Reading mutations in a minibinder against a cyanobacterial toxin-antitoxin protein

The target is the cytotoxic translational repressor of a toxin-antitoxin stability system from Cyanophyceae, or possibly one domain of it: MKYRIAKAFIKQSAKIKDPKTLAKIGTTIEQISDAVTLQDIPSLEPLQGFPNYYRIRFDYPYRRGIYCDGGDIEILKVGSREGFYKEFP

The starting design, our first baseline, is a 75-residue minibinder: GLYERARADVERLRREGKLSDDLVRFALAIFKGFENELEERRTRPRARRRARYPASEPEFEREKERFLAALLRAQ

Predicted structure:
Amino acid sequence: MKYRIAKAFIKQSAKIKDPKTLAKIGTTIEQISDAVTLQDIPSLEPLQGFPNYYRIRFDYPYRRGIYCDGGDIEILKVGSREGFYKEFP
Amino acid sequence: GLYERARADVERLRREGKLSDDLVRFALAIFKGFENELEERRTRPRARRRARYPASEPEFEREKERFLAALLRAQ
């Protein structure tokens, strides 16, 4: 699926110092890129109470937030579980 | 174009041993996203949602350099 990346995601990724975590973030972007439908994206879950918002759980405790209204994917945020849900959506 | 130049920068860093293969793939995925944003802005200027960037070619280049610097620090 075609995707675009929000500024917040870039800033949050730049704060991550662990190369293995960064590599896993890259893998999730490749999974989004390779997917034909949202169902093809591993560990994708709808965000309760927020239509068109989803999260991808990878390598506990990290989360990635995306938005999809049936068009292109927007990759919005990444962060640890605690900080992530304070700001996402 | 901008993505091809960014890809050349990333591949040079790989050849110099400064970025791992995994981080090269990550950087390329990010810079492809940058290119997709600029293309969306050209083709659908009214479709604005969330804080989107890069908004221009100079912004692309600045954010590319900042992101590569961050990845090099993670190495």

The site includes a target strand (Tyr3, Arg4, Ile5), helical surfaces carrying Ile10, Ala14, Leu22 and Ile29, and further strand residues such as Glu74. The binder meets it with its second and third helices and the loop between them. Every structure and outcome here comes from computational prediction, and none is measured. Mutations always refer to the binder.

If we make G33M, do we lose affinity?

Prediction: Yes, affinity falls sharply. The binder's Gly33, in helix 2, only grazes the target's Tyr3, Arg4 and Ile5. With methionine, no reliable binding arrangement emerges, which suggests there is no room for its side chain.

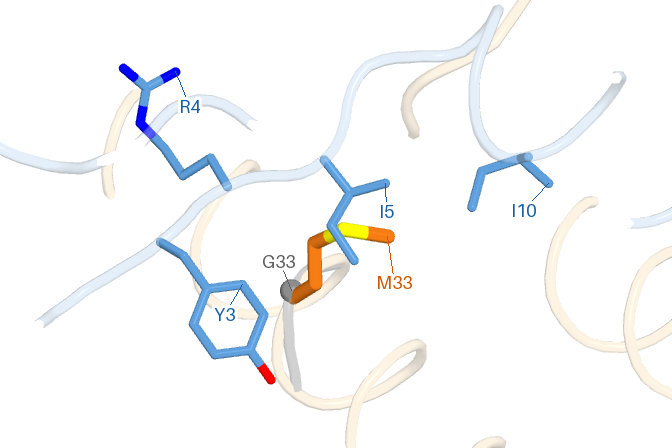
G33M is overlaid on the baseline's pose near the target's Tyr3, Arg4, Ile5 and Ile10, with the old side chain gray, the new one orange and target residues blue. These views use one predicted model apiece and draw its polar contacts as dashes; the discussion ignores those that don't recur across predictions.

Is G33L deleterious to binding?

Prediction: Yes, severely. Leucine is shorter than methionine but branched, and it too leaves the binder's placement uncertain.

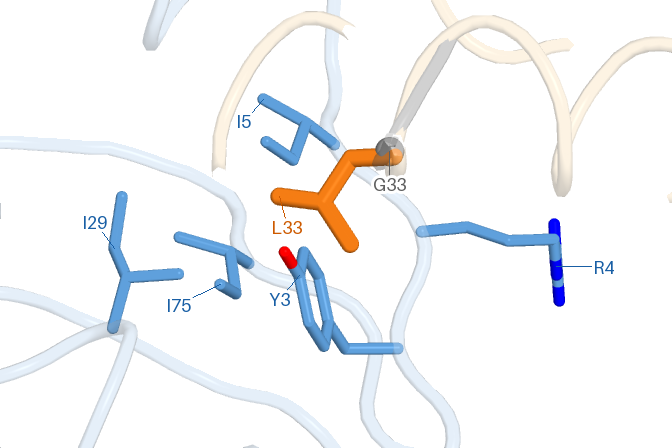
G33L is overlaid on the baseline's pose near the target's Tyr3, Arg4, Ile5 and Ile29.

What does G33W do to target engagement?

Prediction: Probably much weaker engagement, again without a dependable pose. Flexible, branched and aromatic side chains all fare badly, so glycine likely lets the helix lie close against the target strand. Gly33 stays.

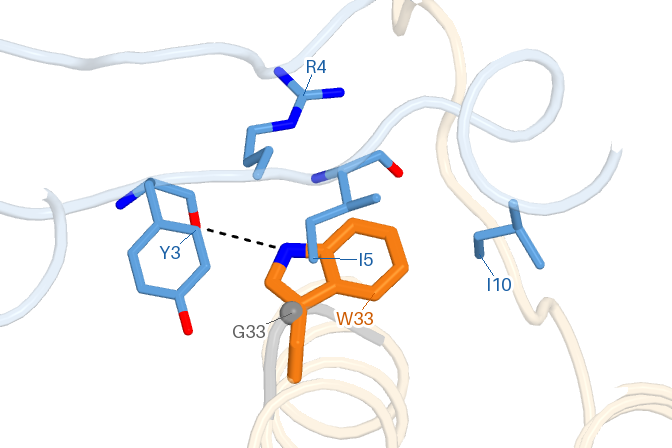
G33W is shown with the target's Tyr3, Arg4, Ile5 and Ile10.

Could R49Q boost binding?

Prediction: No, binding likely stays level. Neither arginine nor glutamine at this binder loop position makes a lasting target contact, so the charge seems to matter little. The baseline keeps Arg49.

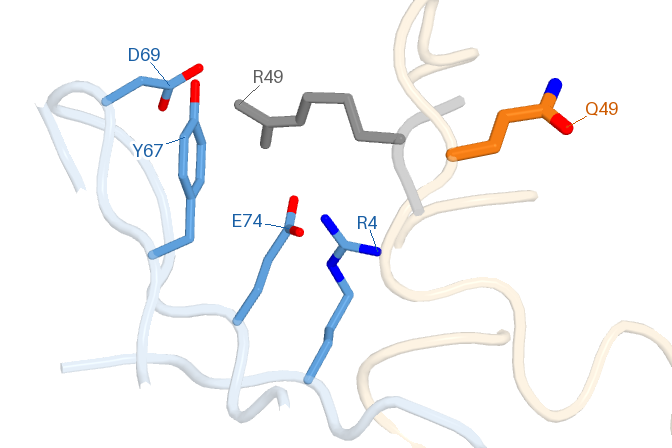
R49Q is shown with the target's Arg4, Tyr67, Asp69 and Glu74.

Does the R25F variant hold onto the target as well as before?

Prediction: No, it holds on less well. The binder's Arg25, in helix 2, forms a salt bridge with the target's Glu30. Phenylalanine rests against the target's Gly26, Thr27 and Glu30, but apparently this cannot replace the charge pairing. Arg25 stays.

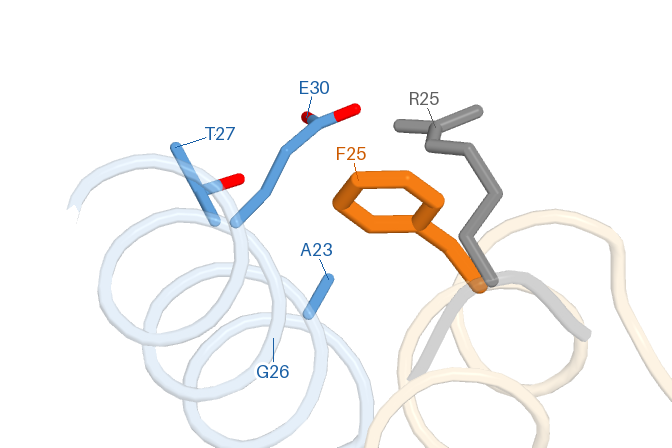
R25F is shown with the target's Ala23, Gly26, Thr27 and Glu30.

If A74I were the only difference from the baseline, would binding remain the same?

Prediction: Yes, about the same. The binder's Ala74, near the end of helix 3, touches the target's Lys17. Isoleucine also reaches the target's Pro19, but packing slips elsewhere, including at the target's Ala14. The mutation is not kept.

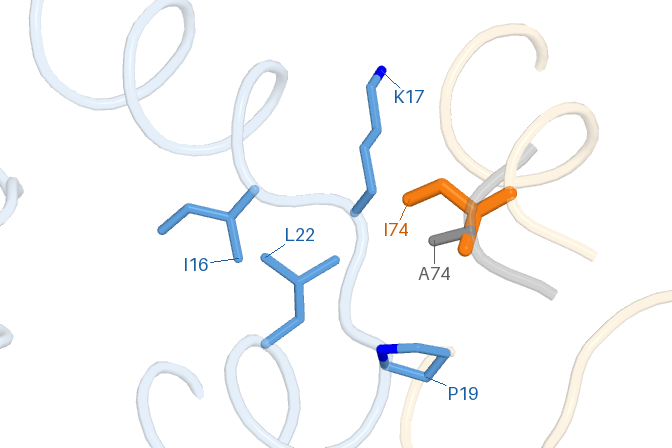
A74I is shown with the target's Ile16, Lys17, Pro19 and Leu22.

Does making E40K cost us affinity?

Prediction: No, affinity is kept. The binder's Glu40, in helix 2, lies against the target's Arg4 and near the like-charged Asp72. Lysine forms a salt bridge with Asp72 but brings positive charge beside Arg4, and the effects may cancel. Glu40 stays.

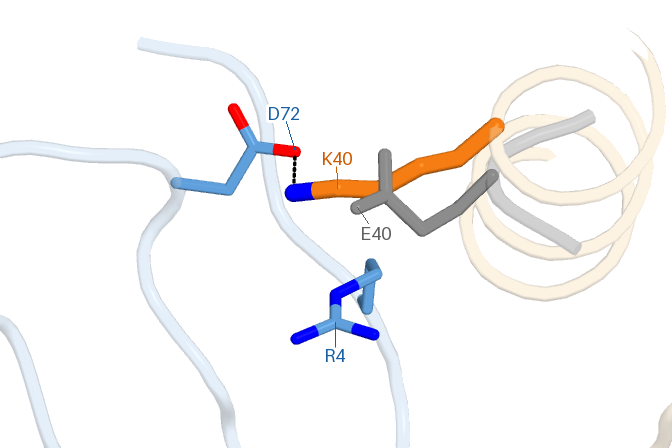
E40K is shown with the target's Arg4 and Asp72.

Is L23K/A70P deleterious to binding?

Prediction: Yes, it is deleterious. The binder's Leu23 (helix 2) and Ala70 (helix 3) sit against the target's Leu22 and Ala14, respectively, and both contacts vanish. Lysine suits a nonpolar patch poorly and proline can disrupt a helix, so either could be responsible. Neither is kept.

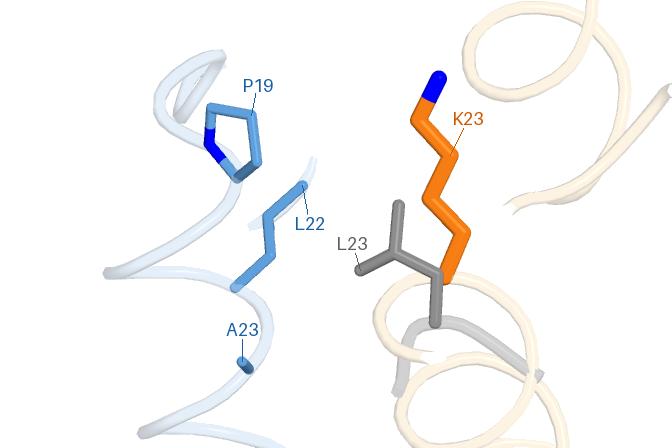
L23K is shown with the target's Pro19, Leu22 and Ala23.

Predict the consequence of F26G/L71F for target engagement.

Prediction: Probably weaker engagement. The binder's Phe26, in helix 2, covers the target's Leu22, Ile25, Gly26 and Ile29, whereas glycine only brushes Gly26. In helix 3, Phe71 meets the target's Leu22 more fully than leucine does. Uncovering the hydrophobic patch is a plausible cause, though the effects cannot be separated. The baseline stands.

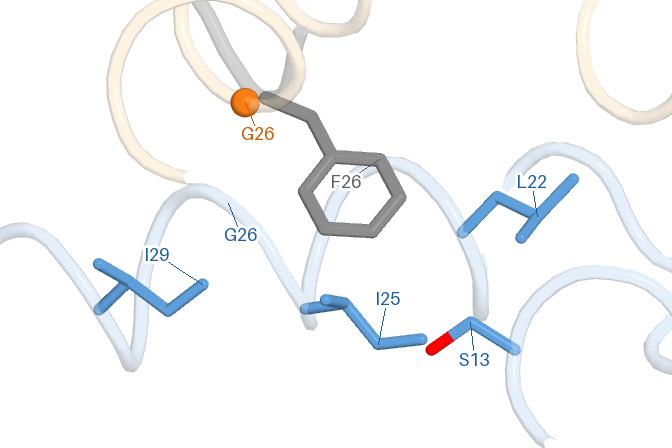
F26G is shown with the target's Leu22, Ile25, Gly26 and Ile29.

Could Y53F/P58A strengthen binding?

Prediction: Yes, it likely boosts binding. Binder loop residue 53 loses its hydroxyl and its contact with the target's Ile10, while staying against Lys7. Position 58, in helix 3, has no persistent target contact before or after, though alanine generally suits helices better than proline. The binder's Arg50 gains a backbone hydrogen bond to the target's Glu74. Neither mutation can be credited alone, and both enter the baseline.

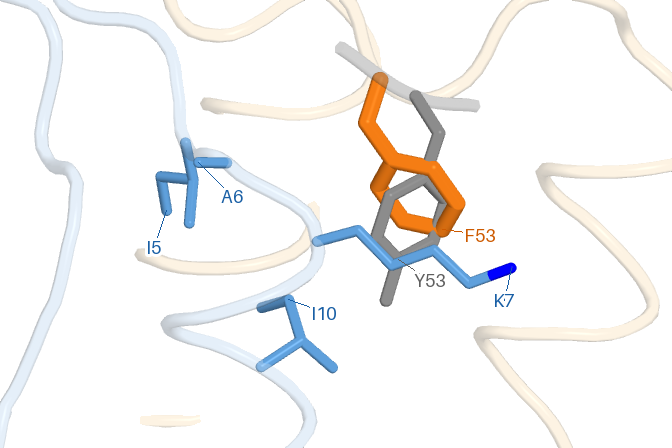
Y53F is shown with the target's Ile5, Ala6, Lys7 and Ile10.

Does the F26L variant still grip the target as well as the new baseline?

Prediction: Yes, and even better. Leucine keeps the contacts with the target's Leu22, Ile25 and Gly26, giving up Ile29, and the binder's Phe67 now lies against the target's Ser13 and Ala14. A smaller hydrophobic side chain may cover the patch while letting the helices settle more comfortably. F26L joins the baseline.

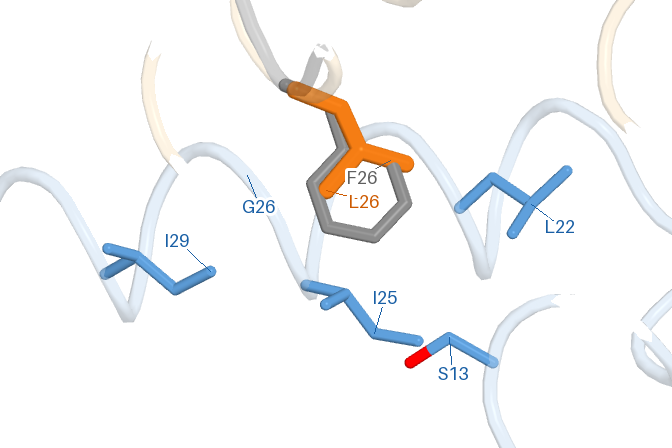
F26L is shown with the target's Ser13, Leu22, Ile25, Gly26 and Ile29.

If E40A/F67I were the only difference from the baseline, would binding be unchanged?

Prediction: No, it would decrease. The binder's Ala40 scarcely reaches the target's Arg4, and Ile67, in helix 3, trades the target's Ser13 and Ala14 for Ile10. Other binder residues lose hold of the target's Phe9, Ala14 and Lys17. This thinner packing may explain the decline, and the pair is dropped.

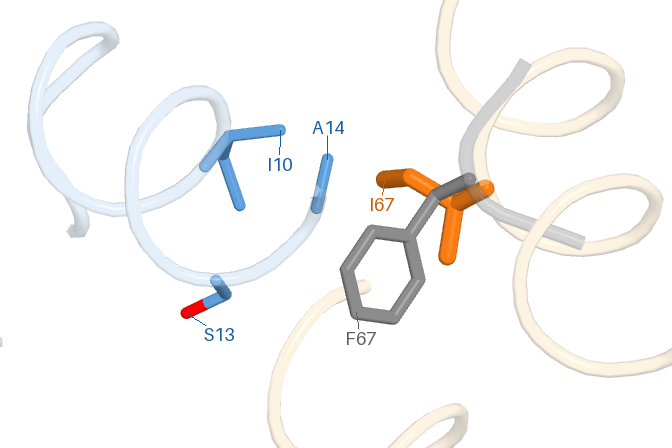
F67I is shown with the target's Ile10, Ser13 and Ala14.

If we make A74L, do we lose affinity?

Prediction: No, affinity is about the same. Leucine touches the target's Lys17 just as alanine does. As with isoleucine, extra bulk at the binder's tip seems to add little, so Ala74 stays.

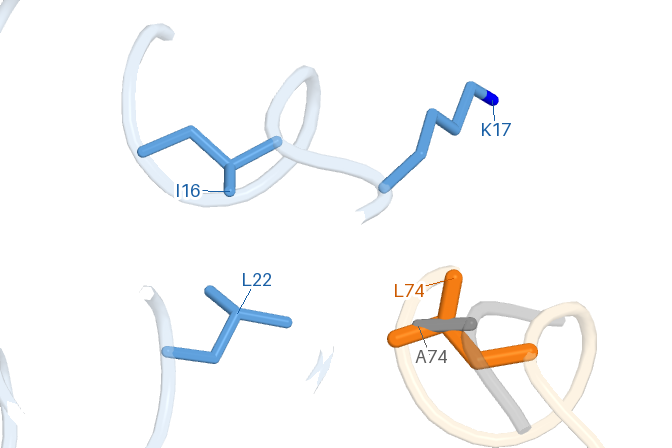
A74L is shown with the target's Ile16, Lys17 and Leu22.

Is L26F/F67M harmful to binding?

Prediction: Yes, it is harmful. The binder's restored Phe26 touches the target's Ser13, Leu22 and Ile25, while Met67 shifts from Ser13 and Ala14 to Ile10. The binder's Ala70 and Ala74 lose their target contacts. The result fits the earlier preference for Leu26, although methionine's share is unknown. The pair is not kept.

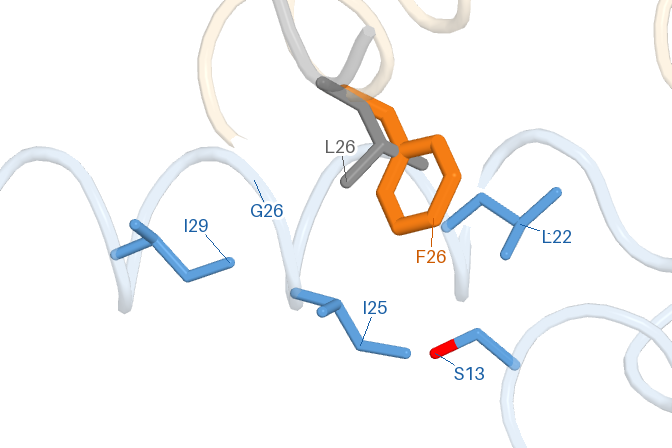
L26F is shown with the target's Ser13, Leu22, Ile25 and Gly26.

What does E37Q/L71W do to target engagement?

Prediction: Probably much weaker engagement. The binder's Glu37, in helix 2, exchanges its salt bridge with the target's Arg4 for a glutamine hydrogen bond, and the binder's Glu40 takes over the charge pairing. Its Trp71 presses on the target's Leu22, which leucine only skims. Tryptophan may be too bulky, but these contacts do not explain so large a fall. The baseline stands.

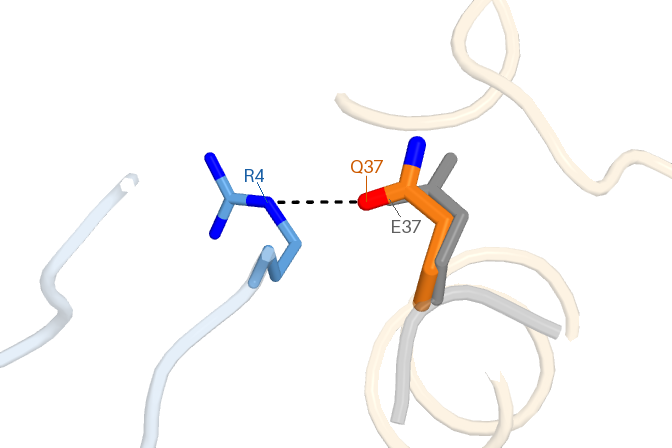
E37Q is shown with the target's Arg4.

Could E37G/F67M boost binding?

Prediction: Yes, it likely does. The binder's Gly37 gives up the salt bridge and hardly touches the target's Arg4, while Met67 contacts the target's Ile10 and Ser13 in place of Ser13 and Ala14. The binder's Phe34 now meets the target's Ile5, its Phe53 moves from Lys7 to Arg4, and its Arg52 forms a backbone hydrogen bond with Lys7. Removing a side chain may let the loop settle against the target, though neither mutation is tested alone. The Glu37 salt bridge appears dispensable here, and both mutations enter the baseline.

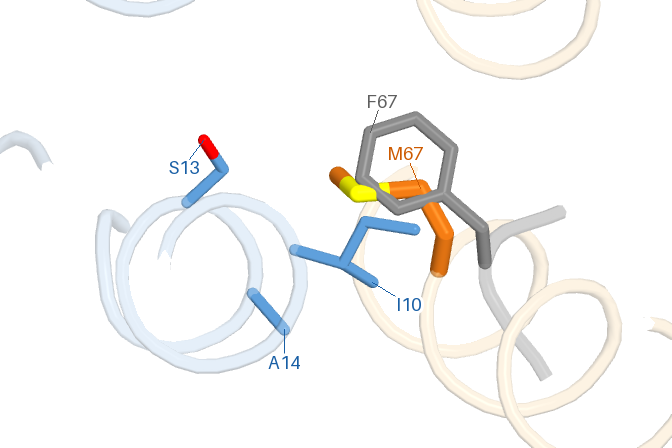
F67M is shown with the target's Ile10, Ser13 and Ala14.

Does the A29I/R66V variant hold onto the target as well as before?

Prediction: Yes, about as well. In helix 2, the binder's Ile29 keeps alanine's backbone hydrogen bond to the target's Tyr3 and its contact with the target's Ile29, adding packing against Tyr3 and Glu30. In helix 3, the binder's Arg66 lies along the target's Lys11 and Ala14, while valine only just reaches Ala14. Gain and loss may offset each other, and neither mutation is kept.

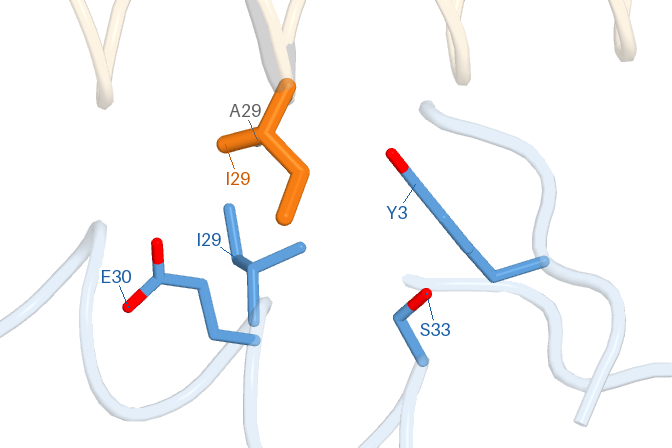
A29I is shown with the target's Tyr3, Ile29, Glu30 and Ser33.

The best design carries F26L/E37G/Y53F/P58A/F67M and is predicted to bind far better than the start, with a confidently modelled interface: GLYERARADVERLRREGKLSDDLVRLALAIFKGFENGLEERRTRPRARRRARFPASEAEFEREKERMLAALLRAQ

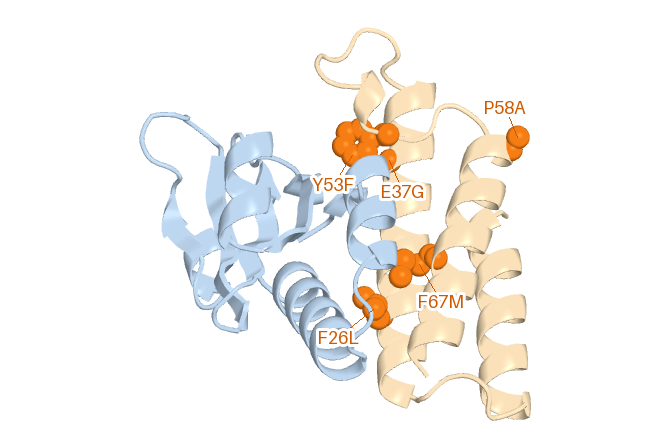
The final complex shows the target in pale blue, the binder in pale orange and side chains that differ from the start as orange spheres.

Against this target, the predictions favor a binder helix lying close to the strand at Tyr3 to Ile5. Glycine at binder position 33 appears essential, and in the final model it forms a backbone hydrogen bond with the target's Ile5. The binder's Ala29 and Asn36 hydrogen-bond to the target's Tyr3.

They also favor moderately sized hydrophobic side chains on the target's helices: binder Leu23 and Leu26 around the target's Leu22, and binder Ile30 and Met67 against its Ile10, with a small Ala70 facing its Ala14. Binder Phe34 and Phe53 cover the target's Ile5, and binder Arg25 supplies a positive partner for its Glu30. Gly37, Phe53, Ala58 and Met67 are supported only in the pairs in which they arrive.

The predictions argue against bulk at binder position 33, replacing Arg25 with an aromatic ring, and returning to Phe26. More tentatively, since they appear only in double mutations, Lys23, Gly26, Ala40, Ile67, Pro70 and aromatic rings at 71 are best avoided. Enlarging position 74 or reversing the charge at 40 brings no predicted benefit.